The target is an ACT domain-containing protein from Archaea.

Target sequence: MMEIVSVFIQNMPGRLSQIMRELERFAIHGFSISDAGDFGIVQLCVEEPRAAMERLKQHDLIAHLTPALGIGKGDMNTVIEAFEEAGINIDEAIYAAIIDGEPMAVLKVSDTEHALDVLESTGITYR

Starting binder sequence: MNFEELLDVVLELAKRNNWKFLTLMYNRKRDEVIAAVKTPDGEILFFRTKEVEELRKQMEAEQ

Co-folded model of the target and the binder:
Amino acid sequence: MMEIVSVFIQNMPGRLSQIMRELERFAIHGFSISDAGDFGIVQLCVEEPRAAMERLKQHDLIAHLTPALGIGKGDMNTVIEAFEEAGINIDEAIYAAIIDGEPMAVLKVSDTEHALDVLESTGITYR
Amino acid sequence: MNFEELLDVVLELAKRNNWKFLTLMYNRKRDEVIAAVKTPDGEILFFRTKEVEELRKQMEAEQ
């Protein structure tokens, strides 16, 4: 289970550029942007998530760490089906990241302990 | 939609143009994607579902 950085932002165009610039040294592997009406949510898969979160907080951005699963590109459909059969809710937003040269899908789920049990029963490698 | 297949398309597009892959975002409820890449000049380009699907079909026709 990996940790990703979630950031709440307003005025999306200028703020995304700021986030990307401030985190350039942390090797951003992938990200997602969601619109929640009056603000945006940026989820970032980065090499050093806690340090990246603290960097963003130093620049007055609202940031926190959230758990997520990294699934290899070839296993994504199998994992999604297994989670749905087990009654595990998957966040509607999924994104791709390149981690150590490997393309991966990043997923957030409602019940991380249950999701890990399901993944272990399948034998699928995950992060 | 086949997210894994569209990812292959975006990765190949980035390789062909010497662009840096940034992300491929997929919204499962809307069945929509947004791809983002960075050019050597530092410009970020976005491609939406229709554009990515058209690229997939073009690459298949080249084979």

Every structure and effect described here comes from a computational model, and none has been checked by measurement.

## Candidate 1

Would one anticipate the binder mutations L7V, L24I and R28Y to weaken binding relative to the parent, the best design so far?

Prediction: Yes, weaker binding is anticipated. In a binder loop, Arg28 forms a salt bridge with target Glu84 and hydrogen-bonds to the target's Ile90 backbone. Tyrosine gives up both for packing against target Ile80 and Ile90, probably a poor trade, although Val7 and Ile24 also alter the packing. The parent stays unless a candidate improves on it.

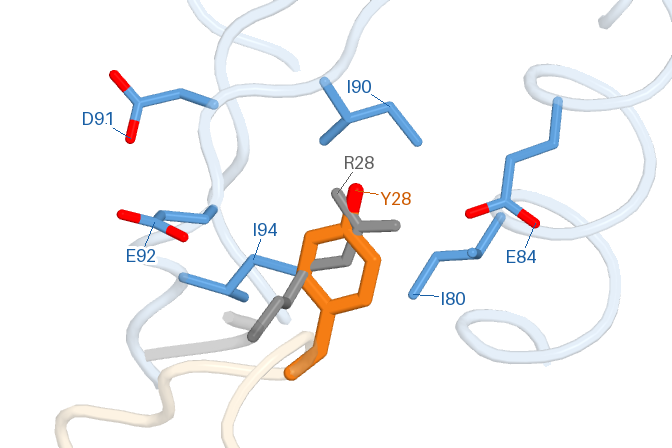
R28Y near target Glu84 and Ile90, with the old side chain gray, the new one orange and target residues blue. In every panel, a dashed line is a polar contact in that particular model; the text counts only contacts that most of the models share.

## Candidate 2

True or false: T23N with K29F would boost affinity.

Prediction: False; affinity falls sharply, and the model cannot place the binder reliably. The parent's Thr23, on its first strand, rests against target Gly30 and Phe31, while its Lys29 pairs with target Glu92. Asparagine lacks threonine's strand-favoring branch, and phenylalanine has no charge.

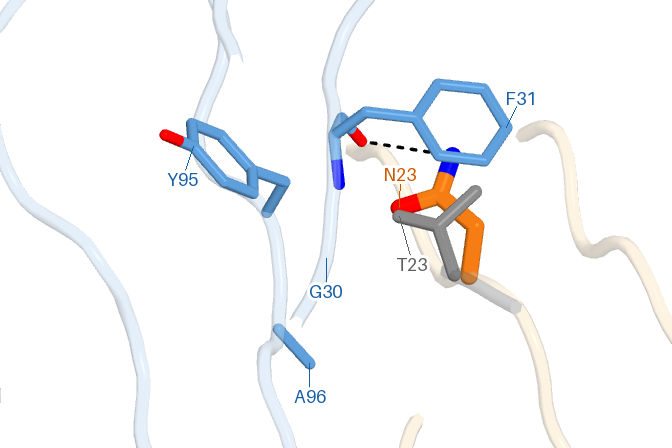
T23N beside target Gly30 and Phe31.

## Candidate 3

What is the expected affinity change for L22I, R28K and K29R?

Prediction: A decrease. Binder Ile22 still touches target Phe31, but both loop residues lose their hold, including the salt bridges to target Glu84 and Glu92. Positive charge alone seems insufficient; side-chain shape probably matters too.

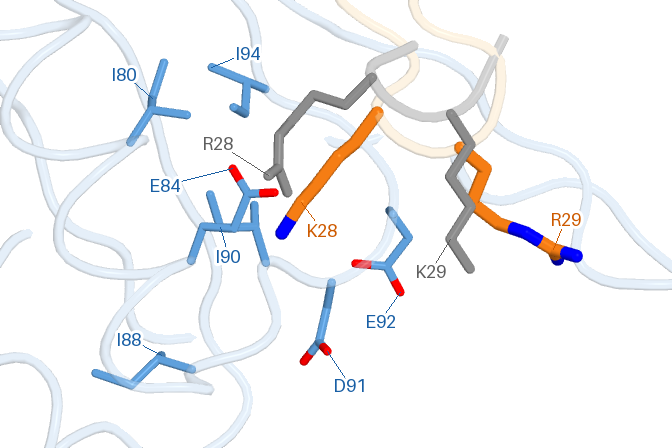
R28K and K29R near target Glu84 and Glu92.

## Candidate 4

Would one anticipate D8N with L22K to bind less well than the parent?

Prediction: Yes, far less well, with no dependable binding position. The mutations remove the charge that pairs Asp8, on the binder's first helix, with target Lys73, and put a charge where Leu22 meets the target's nonpolar Phe31. Either could be costly.

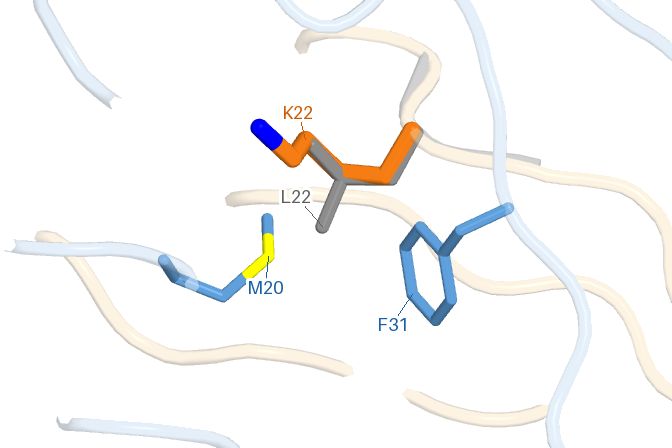
L22K near target Met20 and Phe31, with the variant laid onto the parent's pose.

## Candidate 5

True or false: L6Q, Y26W and K50E would raise affinity.

Prediction: False; affinity stays about level, and the parent is kept. Binder Trp26 preserves the backbone hydrogen bonding to target Ile94 and adds packing against Ile80 and Ile94, for no net gain. Binder positions 6 and 50 make no lasting target contact.

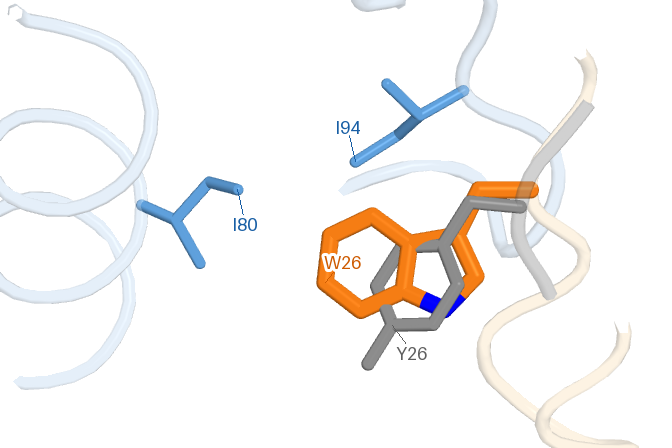
Y26W beside target Ile80 and Ile94.

## Candidate 6

How is affinity expected to change with Y26W, N27K and M59L?

Prediction: It increases, making this the new parent. Where binder Asn27 only grazed target Glu92, Lys27 reaches the target's Ile33 backbone and packs against Ala93. Binder Trp26 leans on target Ile94, Arg28 bonds more extensively to the target's loop, and Leu59 stays off the interface. Since Y26W brought no gain in candidate 5, Lys27 is a plausible, unproven contributor.

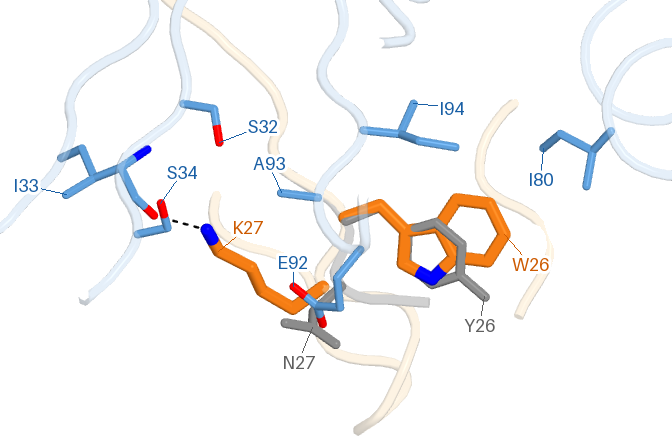
Y26W and N27K among target Ile33, Ala93 and Ile94.

## Candidate 7

Should L24I with R28I be expected to bind less well than the parent?

Prediction: Yes, binding weakens. Binder Ile24 keeps the backbone pairing with target Ala96. Ile28 still packs against target Ile90 and Ile94, but loses the Glu84 salt bridge and the hydrogen bonds to the target's loop, suggesting that packing cannot replace them.

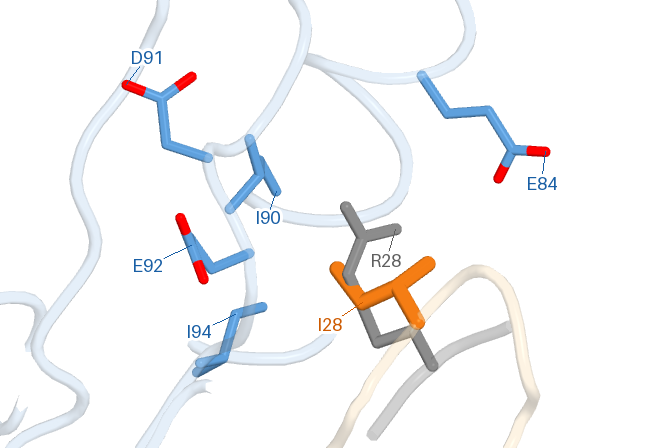
R28I near target Glu84, Ile90 and Ile94.

## Candidate 8

True or false: F3E with R28Q would strengthen binding.

Prediction: False; affinity goes down, and the binder shifts. Its Phe3 covers target Met76, Tyr95 and Ala96, a largely nonpolar patch ill suited to glutamate, which retains only Tyr95. Gln28 hydrogen-bonds to target Ile90 but cannot form a salt bridge, and binder Asp8 parts from target Lys73.

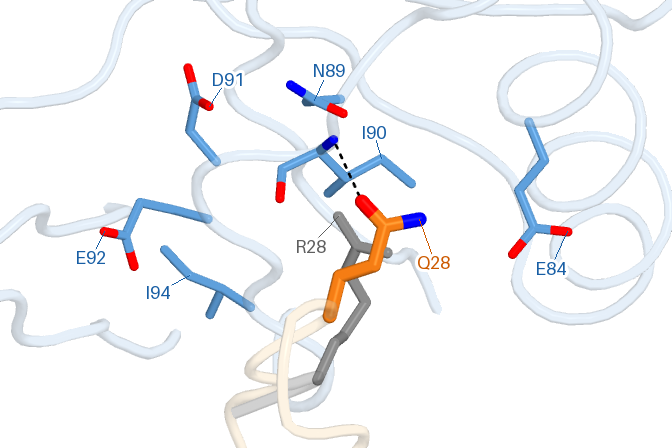
R28Q near target Glu84 and Ile90.

## Candidate 9

What affinity change is expected from F3M, E4I and R28M?

Prediction: A large decrease, with no credible docking. The binder gives up the Phe3 ring, the charge of Glu4 beside target Lys73, and the polar tip of Arg28. Their separate costs are unknown.

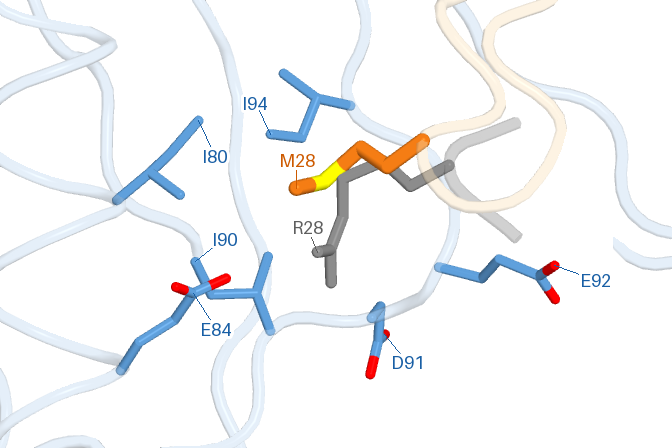
R28M near target Glu84 and Glu92.

## Candidate 10

Would one anticipate weaker binding with E4Y, L24I and M25A?

Prediction: Yes, much weaker, and the placement is uncertain. The parent's Met25 lies across target Phe31, Ser32 and Ile33, which alanine is probably too short to cover. The bulky ring at binder position 4 and the branching at 24 may also contribute.

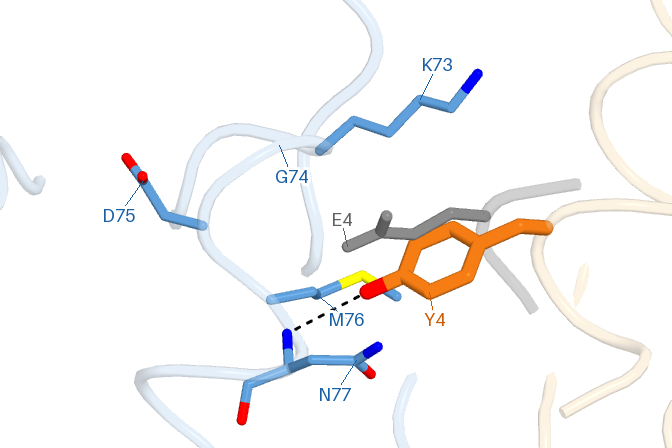
E4Y near target Lys73 and Met76.

## Candidate 11

True or false: E4L, K27R and F46W would improve affinity.

Prediction: False; affinity declines despite added packing. Binder Leu4 picks up target Met76, and Trp46, on the third strand, meets target Leu16 and Phe31. Arg27 keeps the bond to target Ile33 but leaves Ala93. Binder Thr23 and Met25 also lose some packing, perhaps outweighing the gains.

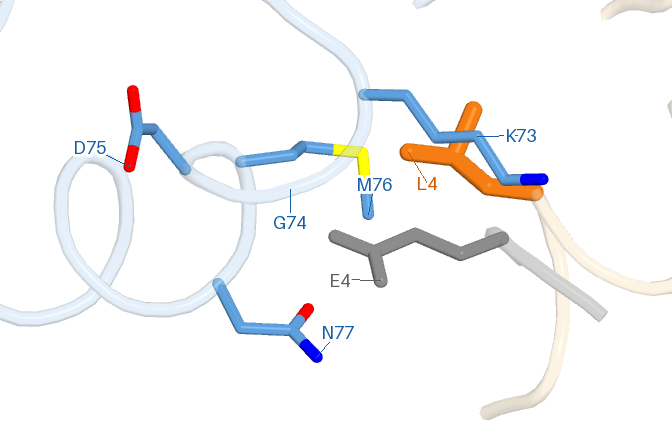
E4L beside target Lys73 and Met76.

## Candidate 12

What is the expected affinity change for T23W with W26I?

Prediction: A steep drop, leaving no trustworthy complex. Tryptophan may be too large for Thr23's place against target Gly30 and Phe31, while isoleucine removes the binder's ring from target Ile94.

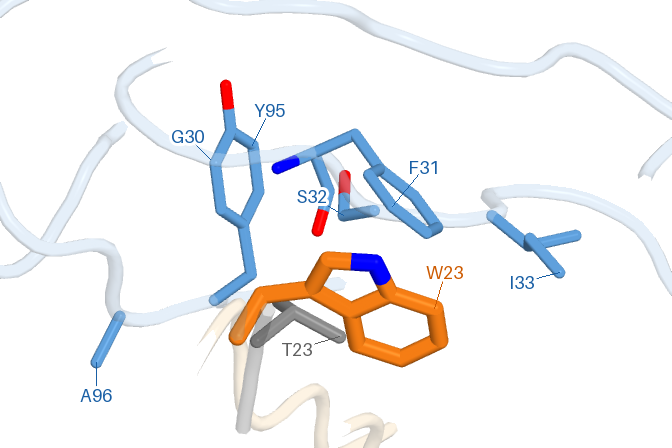
T23W near target Gly30 and Phe31.

## Candidate 13

Would one anticipate E4Y, W26G and K27H to bind less well than the parent?

Prediction: Yes, far less well. Binder Gly26 keeps its backbone pairing with target Ile94 but has no side chain to pack, and may loosen the strand. His27 abandons target Ile33 and Ala93 for Glu92. Tyr4's new hydrogen bond to the target's Ile71 backbone does not appear to compensate.

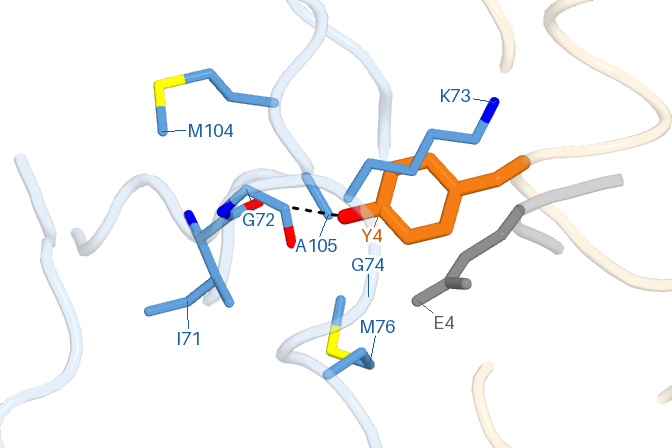
E4Y near target Ile71 and Lys73.

## Candidate 14

True or false: E4L, R28M and K38R would boost affinity.

Prediction: False; affinity falls greatly. Binder Met28 keeps only its packing on target Ile94, and the lost polar bonds are a likely cause. Leu4 again reaches target Met76, but Phe3 slips off target Tyr95 and Ala96. Binder position 38 only skims the target either way.

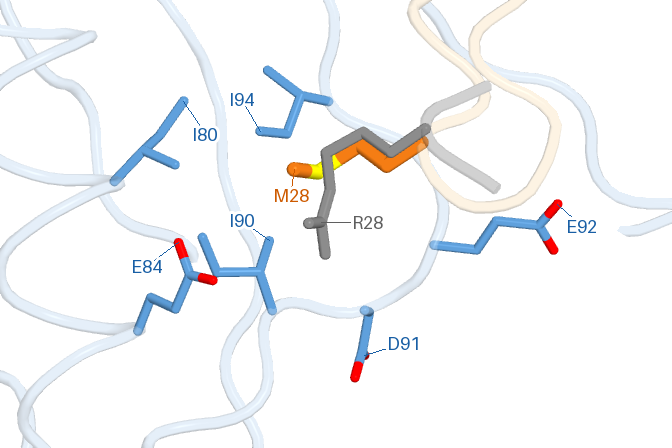
R28M near target Glu84 and Ile94.

## Candidate 15

How is affinity expected to respond to F3G with R28Q?

Prediction: It drops sharply, and no convincing arrangement emerges. Candidate 8 shares R28Q and loses less, so glycine appears even worse than glutamate at binder position 3, perhaps because it offers no packing and destabilizes helices.

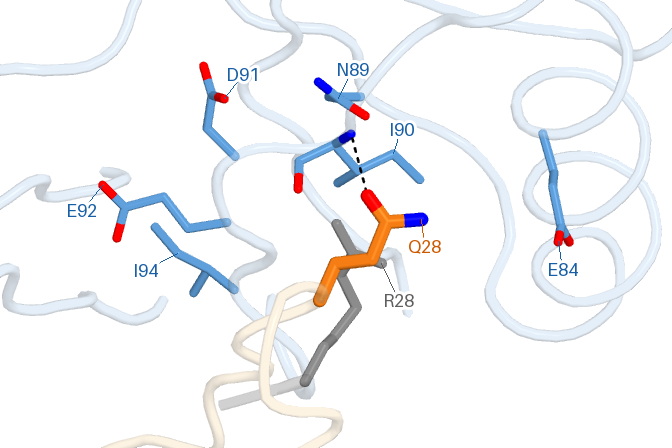
R28Q near target Glu84 and Ile90.

## Candidate 16

Would one anticipate N17K with F46W to weaken binding?

Prediction: No; better binding is anticipated, and this becomes the parent. Binder Phe46 merely brushes target Leu16, whereas the larger tryptophan packs against Leu16, Phe31 and Ile33. That nonpolar fit may help, though binder Lys17 could act indirectly without a steady target contact.

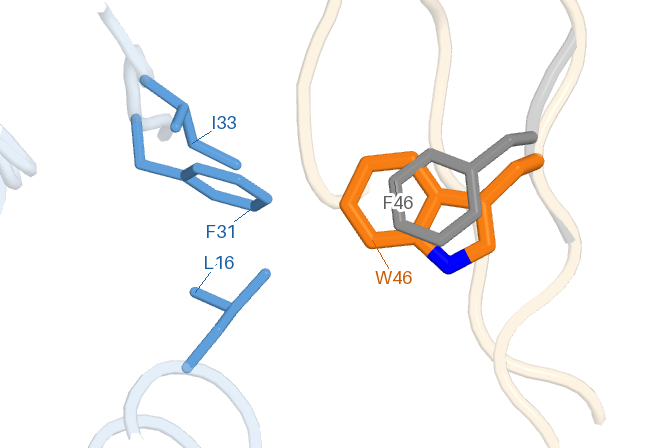
F46W beside target Leu16, Phe31 and Ile33.

## Candidate 17

True or false: L6A, W46F and K50R would increase affinity.

Prediction: True, affinity goes up, and this candidate takes over as parent. The contacts do not explain why: restoring binder Phe46 surrenders the tryptophan's packing, Met25 leaves target Phe31, and neither Ala6 nor Arg50 engages the target. Trp46 appears dispensable.

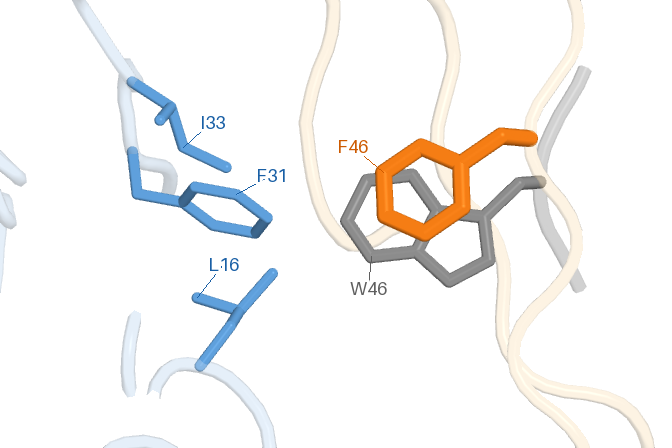
W46F beside target Leu16, Phe31 and Ile33.

## Candidate 18

What affinity change is expected for L24N with M25T?

Prediction: A large decrease, with the binder's position unresolved. The parent's Leu24 pairs through its backbone with target Ala96, and its Met25 packs against target Ser32 and Ile33. More polar replacements may unsettle this central stretch of strand, and threonine has less reach.

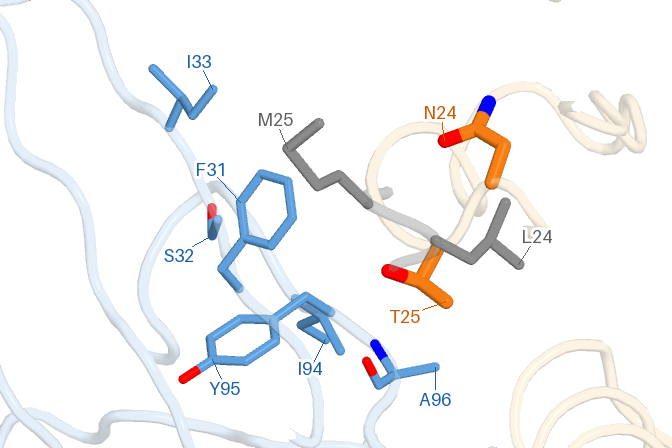
M25T and L24N near target Ile33 and Ala96, with the variant laid onto the parent's pose.

## Candidate 19

Would one anticipate L7V, L11N and M25Q to bind less well than the parent?

Prediction: Yes, weaker binding is anticipated. Binder Val7 trades target Lys73 for Met76 and Pro103. Asn11 loses target Pro103 and Gln25 loses its packing on target Ile33, each gaining a hydrogen bond to the target's backbone. These spots may prefer nonpolar cover.

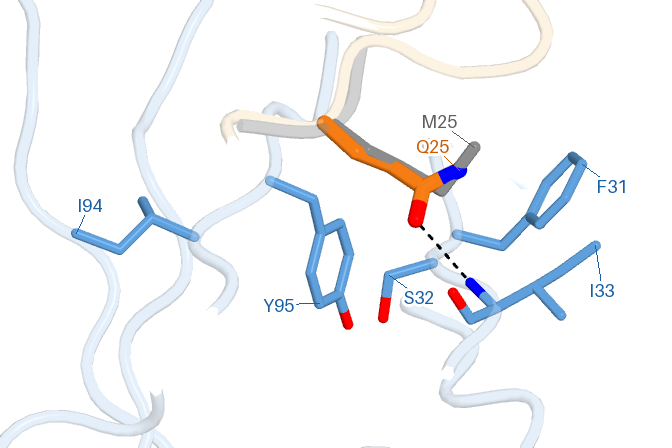
M25Q beside target Ser32 and Ile33.

## What the predictions favor

Candidate 17 is the best design overall, carrying L6A, N17K, Y26W, N27K, K50R and M59L. It is predicted to bind far better than the starting design, with a confidently modelled interface.

Final binder sequence: MNFEEALDVVLELAKRKNWKFLTLMWKRKRDEVIAAVKTPDGEILFFRTREVEELRKQLEAEQ

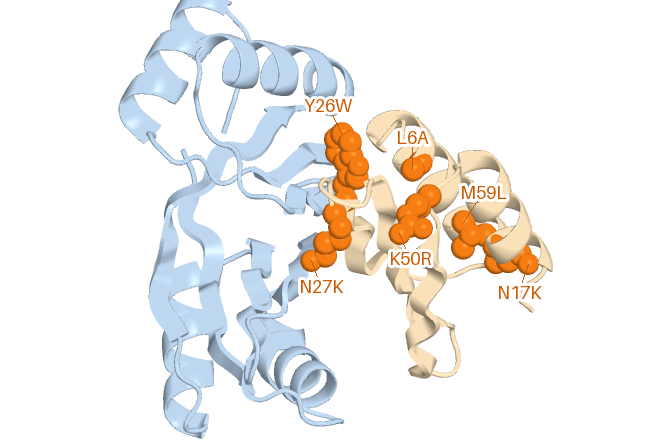
The final complex, with the target pale blue, the binder pale orange and side chains that differ from the start as orange spheres.

Mutations always came in groups, so preferences at single positions are inferences. The predictions favor a binder strand whose backbone pairs with target Ala96 and Ile94 through Leu24 and an aromatic residue at 26. Along it, compact Thr23 suits target Gly30 and Phe31, long nonpolar Met25 suits Ser32 and Ile33, and Lys27 reaches the Ile33 backbone. In the following loop, Arg28 supplies both a charge for target Glu84 and hydrogen bonds to the backbone from Ile90 to Glu92, with Lys29 resting against Glu92.

On the binder's first helix, the predictions favor aromatic Phe3 over target Met76, Tyr95 and Ala96, leucines at 7 and 11 for nonpolar packing, and acidic Glu4 and Asp8 beside target Lys73.

They argue against replacing Arg28, even with lysine, against glycine at 3 or 26, and against bulk at 23 or polar side chains on the nonpolar patches. Extra contacts alone, like those of Trp46, are no guarantee of better predicted binding.